# Fitting a helical minibinder to a thioesterase domain-containing protein

The starting design is a 72-residue minibinder that rests two helices against a thioesterase domain-containing protein, covering a helix near the target's N-terminus and a neighboring strand.

Target sequence: MLNSKKIPVKMLSQDAFSSWLGIKILEVEKGRCKVAMTVRKEMLNSMNKAHGGISYSLADTAFGFAANTHGKFAVSIETSINHIEALNEGDYLIAESVIEKVGNKLGFNIVEVKRGDELVALFKGVVYRTNKDWE

Starting design: SLLEAERRAKKIDDDDDAFFAYYQIIQGYIDKGNSKRALYAFNQMLKKTDVDEHARKFIFRQIMEAREAERQ

Co-folded model of the target and the binder:
């Protein structure tokens, strides 16, 4: 049986995209996950700012990890992000996902993406909680 | 300190908590460029906790990549 803190590490170990992004797990608790990454030069758009997909991908990873810490497979059904500040090469980003509400079938998460103490993106997500347990 | 974290991790009874404590210690040693100590902590994690094959291989690969980077 897989415990809640092991699930995000297992998920990352099988996720080449998140590994390529350089996403690292900093903290895990039931319903909460904190991850980090650094913006690299190949992640920049034509204006030399990180593509919006970069902050989204970090937040989405934190969201998926946190949602799955309850031991059941959770599937993302809706996400949204507000981009608040532009991101530069070398920015060290931390995303923290916290489950706001957990019902029988739905989980609601907020993810704050920060550079230092500055909020740079706000992500909201909804998962459908399946009945399938993590092995 | 990472050495103190190692001593605390040895005393953790819960398998899940012990696993994650060792995971953090391993990452900390990798960040400091000390892959030898990271490998030691990895072996302690394997002795004390129940680690799935995918996570084991992933963490081991991270340590070996750090070792290679240190030799350059």
């Amino acid at each position: 049986m897989l415990n809640s803190k092991k699930i995000p590490v297992k998920m990352l170990s099988q996720d080449a995209f998140s590994s390529w992004l350089g996403i690292k797990i900093l903290e895990v608790e039931k319903g909460r996950c904190k991850v980090a990454m650094t913006v690299r030069k190949e992640m920049l758009n034509s204006m030399n700012k990180a593509h919006g997909g970069i902050s989204y991908s970090l937040a989405d990873t934190a969201f998926g990890f946190a949602a799955n810490t309850h031991g059941k497979f959770a599937v993302s059904i809706e996400t949204s992000i507000n981009h608040i500040e532009a991101l530069n090469e070398g920015d060290y980003l931390i995303a923290e996902s916290v489950i706001e509400k957990v019902g029988n079938k739905l989980g609601f998460n907020i993810v704050e993406v920060k550079r230092g103490d500055e909020l740079v993106a706000l992500f909201k997500g909804v998962v459908y909680r399946t009945n399938k347990d993590w092995e | 300190s990472l050495l103190e974290a190692e001593r605390r991790a040895k005393k953790i009874d819960d398998d899940d908590d012990a696993f994650f404590a060792y995971y953090q210690i391993i990452q900390g040693y990798i960040d400091k460029g000390n892959s030898k100590r990271a490998l030691y902590a990895f072996n302690q994690m394997l002795k004390k906790t129940d680690v799935d094959e995918h996570a084991r291989k992933f963490i081991f690969r991270q340590i070996m990549e750090a070792r290679e980077a240190e030799r350059q």

The binder's helix 2 supplies most of the interface. Its F19, F20 and Y23 cover a patch that includes the target's V9, I25 and V28, while its D15, D17 and D31 form salt bridges with the target's K6, K5 and K24, respectively. From helix 4, the binder's H54 meets the target's Q14, and F58 lies against the target's L12 and S13.

All structures and effects on binding here come from computation, and none is measured. Replacements always refer to the binder.

## The two ends of the target helix

A55F is predicted to weaken binding sharply. The original alanine only grazes the target's V9 and S13, and with phenylalanine the model finds no reliable arrangement for the complex. The ring probably needs more room than this part of helix 4 has.

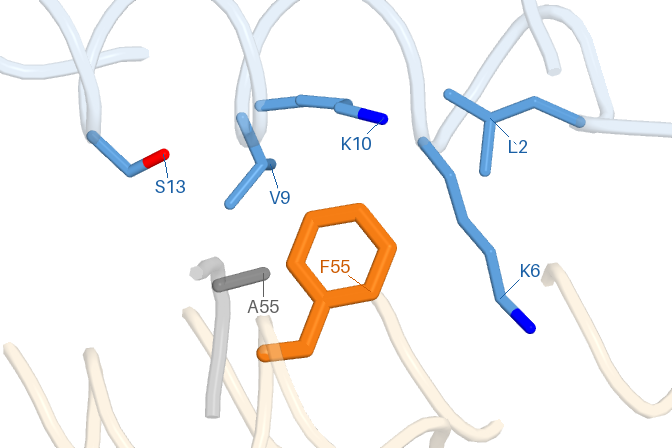
A55F near the target's K6, V9, K10 and S13, with the old side chain in gray, the new one in orange and target residues in blue. Only one of the repeated predictions is pictured each time, with dashes for its possible hydrogen bonds; only those that persist from model to model count as bonds in the text.

D16E+H54S+I59M ranks far better and becomes the best design so far. E16 keeps a hydrogen bond to the target's S4 and adds one to N3. S54 trades histidine's contact with the target's Q14 for a hydrogen bond to S13, while M59 has no lasting contact. The binder's Y23 also settles against the target's I25 and hydrogen-bonds to its backbone. No single replacement can take the credit.

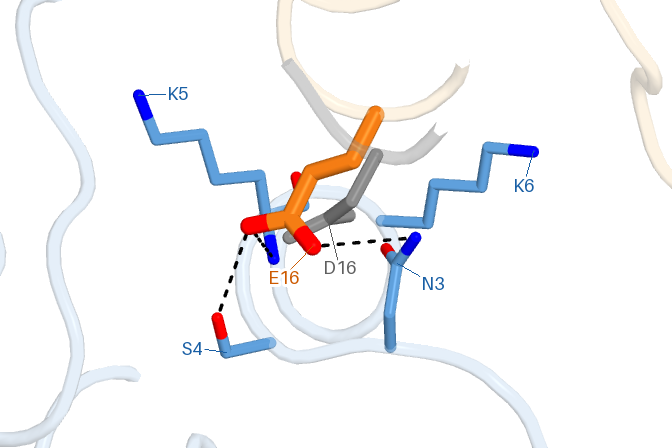
D16E beside the target's N3, S4, K5 and K6.

A55S is predicted to boost binding and is carried forward. Serine adds a hydroxyl that hydrogen-bonds to the backbone of the target's K10, plausibly giving this tight spot a polar contact with little extra bulk.

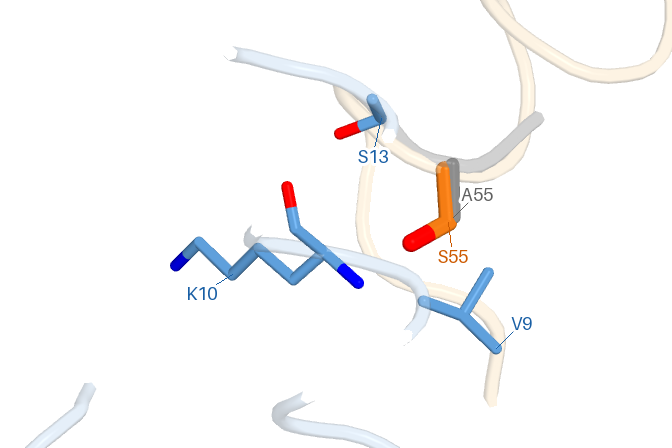
A55S with the target's V9, K10 and S13.

## Helix 2 and its neighbors

With E16L, the design ranks far worse. Leucine still touches the target's N3, K5 and K6 but cannot make glutamate's hydrogen bonds. The binder's D17 also loses its salt bridge to K5, and F20 slips off the target's I25 and L26. A bulky, greasy side chain may disturb this polar corner.

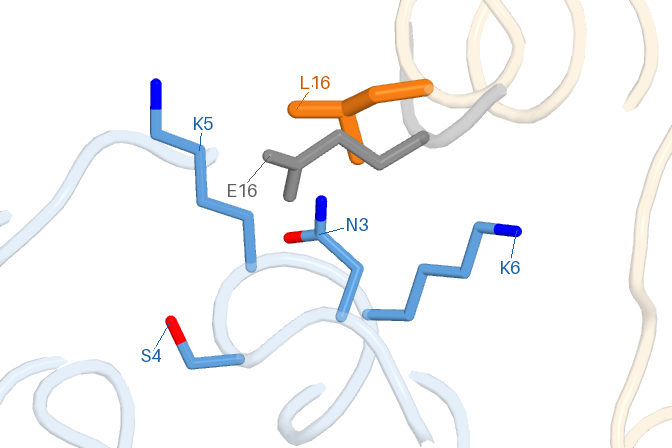
E16L next to the target's N3, S4, K5 and K6.

D15G+F20L+Q27L is predicted to diminish binding greatly. Glycine gives up the salt bridge to the target's K6. Where F20 spans the target's V9 and I25 through V28, leucine holds only V28. L27 loses a marginal contact with the target's K24. Both the lost charge and the reduced coverage are plausible causes.

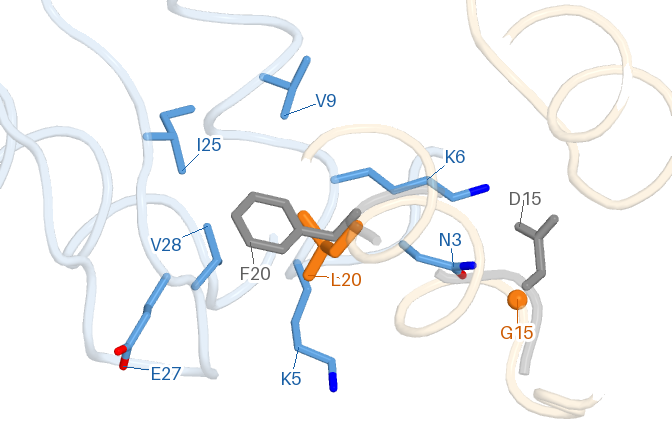
F20L and D15G with the target's K5, K6, V9, I25 and V28.

Y23F leaves predicted binding about the same, so tyrosine stays. Phenylalanine keeps the contact with the target's V9 but loses I25, including the backbone hydrogen bond. The ring appears to matter more than its hydroxyl.

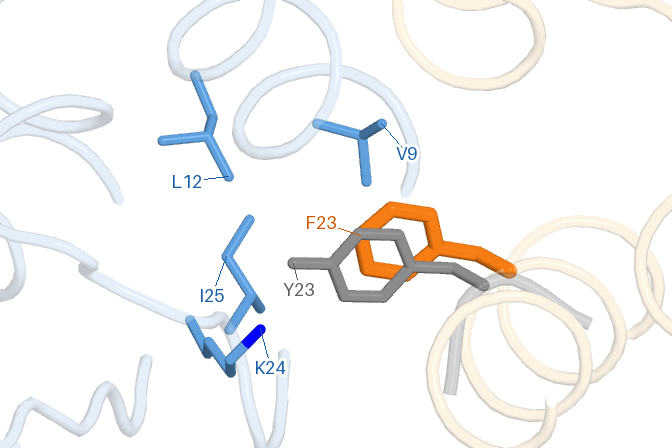
Y23F near the target's V9, L12, K24 and I25.

E16D+D31E+S55N ranks worse. D16 keeps backbone hydrogen bonds to the target's S4 and K5, and N55 bonds to the backbone of K6 and K10. However, E31 loses the salt bridge with the target's K24, and the binder's Y23 leaves I25. New hydrogen bonds at one position do not guarantee a better interface overall.

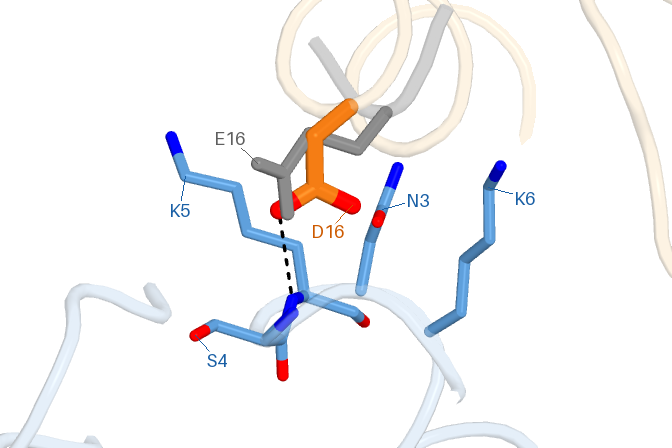
E16D alongside the target's N3, S4, K5 and K6.

E16A is predicted to strengthen binding, making it the best design so far. Alanine drops glutamate's hydrogen bonds and touches only the target's N3, while the binder's D17 now lies against K5 as well as pairing with its charge. Those hydrogen bonds were evidently dispensable. Alanine favors helices and may leave room for D17 where leucine does not, though the contacts alone do not explain the gain.

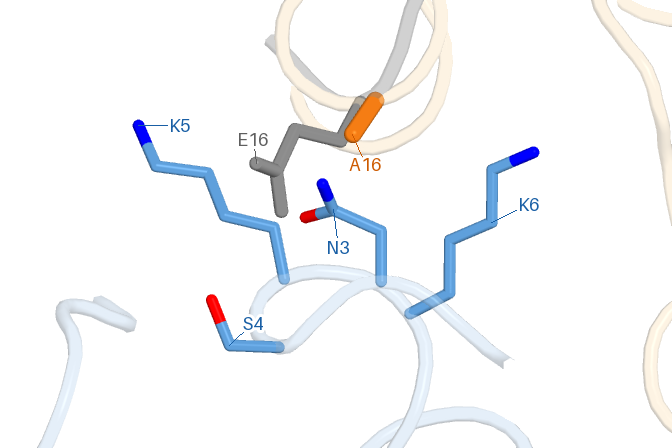
E16A with the target's N3, S4, K5 and K6.

## The loop and helix 4

D15E+D50P+S54I ranks far worse. E15 preserves the salt bridge with the target's K6, and P50 preserves a backbone hydrogen bond to the same residue. I54 exchanges serine's hydrogen bond to the target's S13 for contact with K10 and Q14, and the binder's F20 loses the target's V9. Isoleucine may suit these polar neighbors poorly, but proline could also strain the loop.

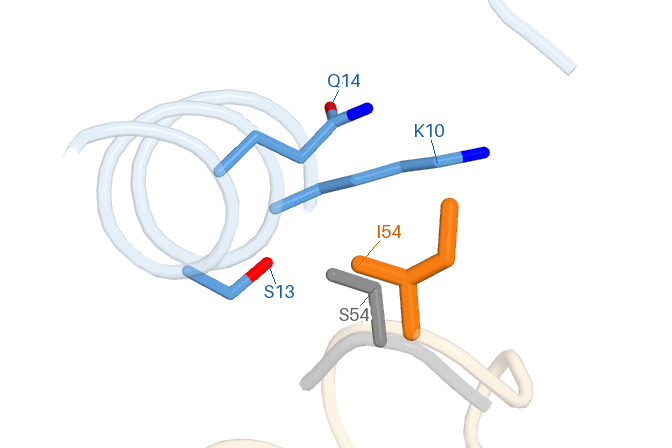
S54I among the target's K10, S13 and Q14.

For A16H+D50N+S55H, predicted binding weakens drastically, and no dependable pose emerges. In the best design so far, A16 touches the target's N3, the D50 backbone bonds to K6, and S55 now only brushes V9, K10 and S13. Histidine at 55 may crowd the target helix, as phenylalanine seemed to, though the other replacements could contribute.

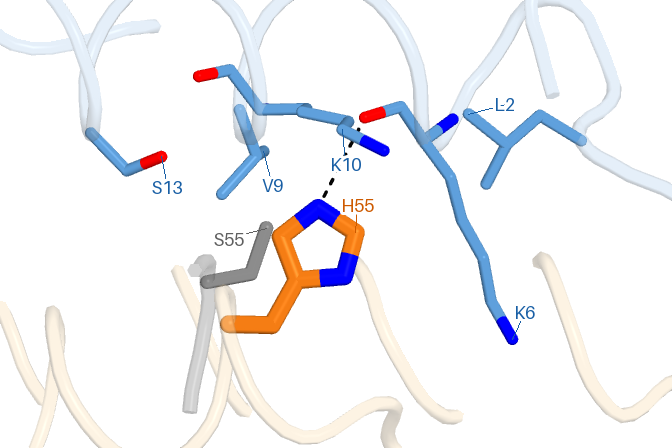
S55H near the target's K6, V9, K10 and S13.

## The aromatic core and its charged rim

Y23F, now tested with alanine at 16, again ranks about the same and is not kept. The ring stays on the target's V9 and lets go of I25, reinforcing the idea that the hydroxyl is optional.

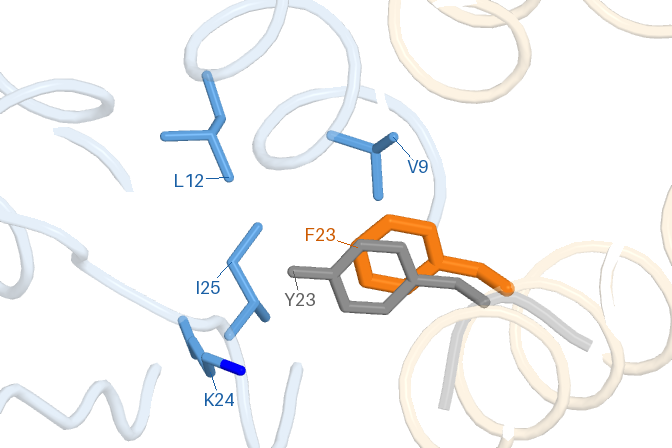
Y23F beside the target's V9, L12, K24 and I25.

D17H+S55G+F58Y is predicted to diminish binding. H17 still touches the target's K5 but forms no salt bridge, and G55 only skims S13. Y58 keeps phenylalanine's contacts with the target's L12 and S13, and the binder's D52 gains a salt bridge to K10. The lost pairing with K5 may cost something, as may glycine's tendency to loosen helices.

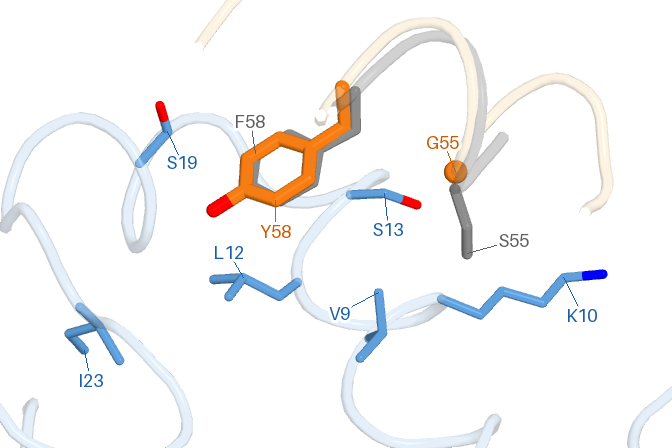
F58Y and S55G with the target's V9, K10, L12 and S13.

F19V+Y23H+D31E ranks far worse. V19 keeps the target's K6 but no longer reaches V9. H23 holds V9 but loses I25, and E31 again fails to pair with the target's K24. Since losing I25 costs little in Y23F, thinner hydrophobic cover over V9 and the missing salt bridge are likelier explanations.

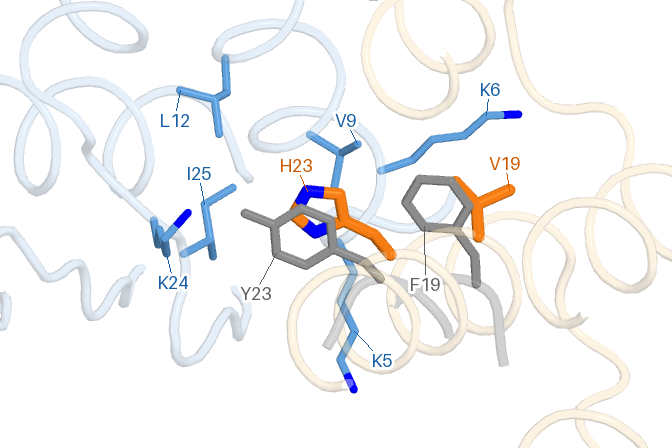
Y23H and F19V near the target's K6, V9, K24 and I25.

A large drop in predicted binding accompanies Y23H+Q27M+F58V. H23 again keeps only the target's V9, and M27 finds no stable partner. V58 touches the target's S13 but loses L12, while the binder's Q24 moves its hydrogen bond from the backbone of L26 to that of I25. Smaller side chains at 23 and 58 probably cover the hydrophobic surface less well.

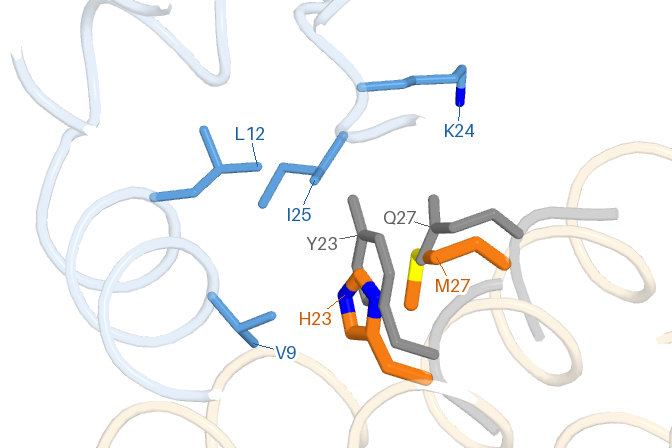
Y23H and Q27M with the target's V9, L12, K24 and I25.

D17L+Y23R+D52P ranks far worse, with no trustworthy model of the complex. It removes the acid that pairs with the target's K5, puts a positive charge where tyrosine covers V9 and I25, and replaces the loop residue touching K10 with proline. Any of these could be disruptive.

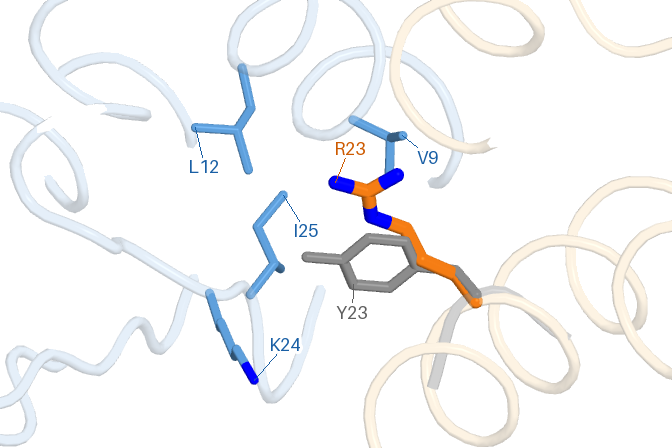
Y23R, with the mutant laid onto the earlier design's pose, near the target's V9, L12, K24 and I25.

D15H+D31Q+S55Y is predicted to weaken binding severely and also leaves the binder's placement uncertain. The acids that pair with the target's K6 and K24 are gone, and a large ring replaces the serine close to V9, K10 and S13. Lost attraction and crowding may both be involved.

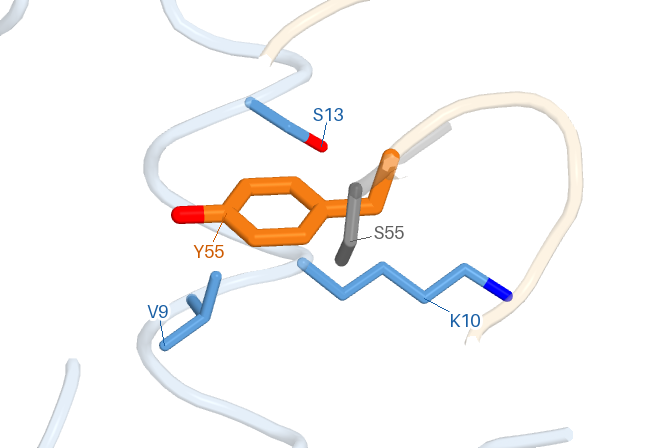
S55Y, with the mutant laid onto the earlier design's pose, beside the target's V9, K10 and S13.

With D17E+D52N+F58Y, the design ranks far worse and docks differently. E17 has no steady partner in place of the target's K5, N52 leaves K10 for the backbone of E100, and Y58 moves from L12 and S13 to V98, I99 and E112. Y58 stayed at the original site in an earlier mutant, so it is unlikely to explain the move alone.

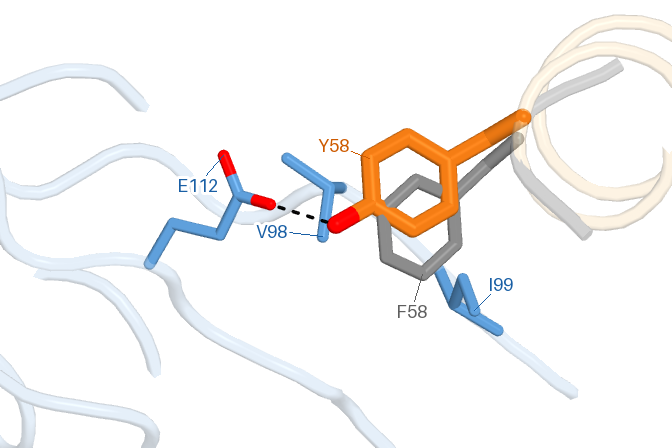
F58Y, with the old binder laid onto the new pose, near the target's V98, I99 and E112.

D15E+F20Y+S55Y is predicted to diminish binding steeply, and no convincing pose is found. E15 lengthens the acid that pairs with the target's K6, Y20 adds a hydroxyl to the ring spanning V9 and the strand, and Y55 again puts bulk beside the target helix. The result fits crowding at 55, but does not isolate it.

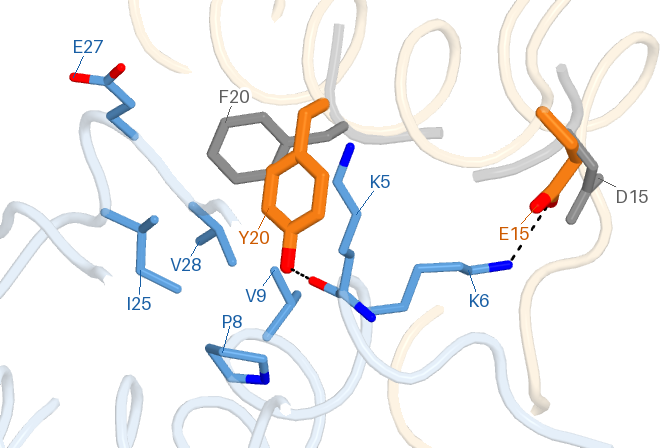
F20Y and D15E with the target's K5, K6, V9, I25 and V28.

## What this target wants

The best design overall carries D16A+H54S+A55S+I59M. It ranks far better than the start, and its interface is predicted with confidence.

Final design: SLLEAERRAKKIDDDADAFFAYYQIIQGYIDKGNSKRALYAFNQMLKKTDVDESSRKFMFRQIMEAREAERQ

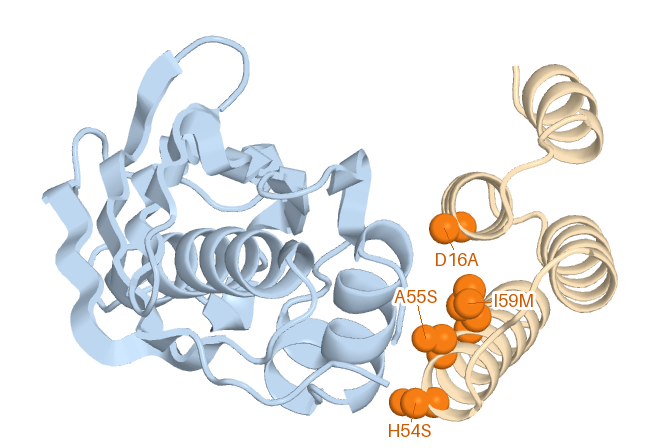
The whole final complex, with the target in pale blue, the binder in pale orange and side chains that differ from the start as orange spheres.

The predictions favor an aromatic core: the binder's F19, F20 and Y23 over the target's V9 and adjoining strand, and F58 against L12 and S13. Phenylalanine serves about as well as tyrosine at 23. Around that core, they favor aspartates at binder positions 15, 17 and 31, paired with the target's K6, K5 and K24. Apart from position 23, the support for these residues comes from combined replacements.

The clearest single-position preferences are for small side chains close to the target: alanine at 16 and serine at 55. Serine at 54, hydrogen-bonded to the target's S13, also fits, though its benefit is not isolated. The predictions argue against leucine at 16, rings at 55, shrinking the aromatic core and giving up the salt bridges to the target's lysines.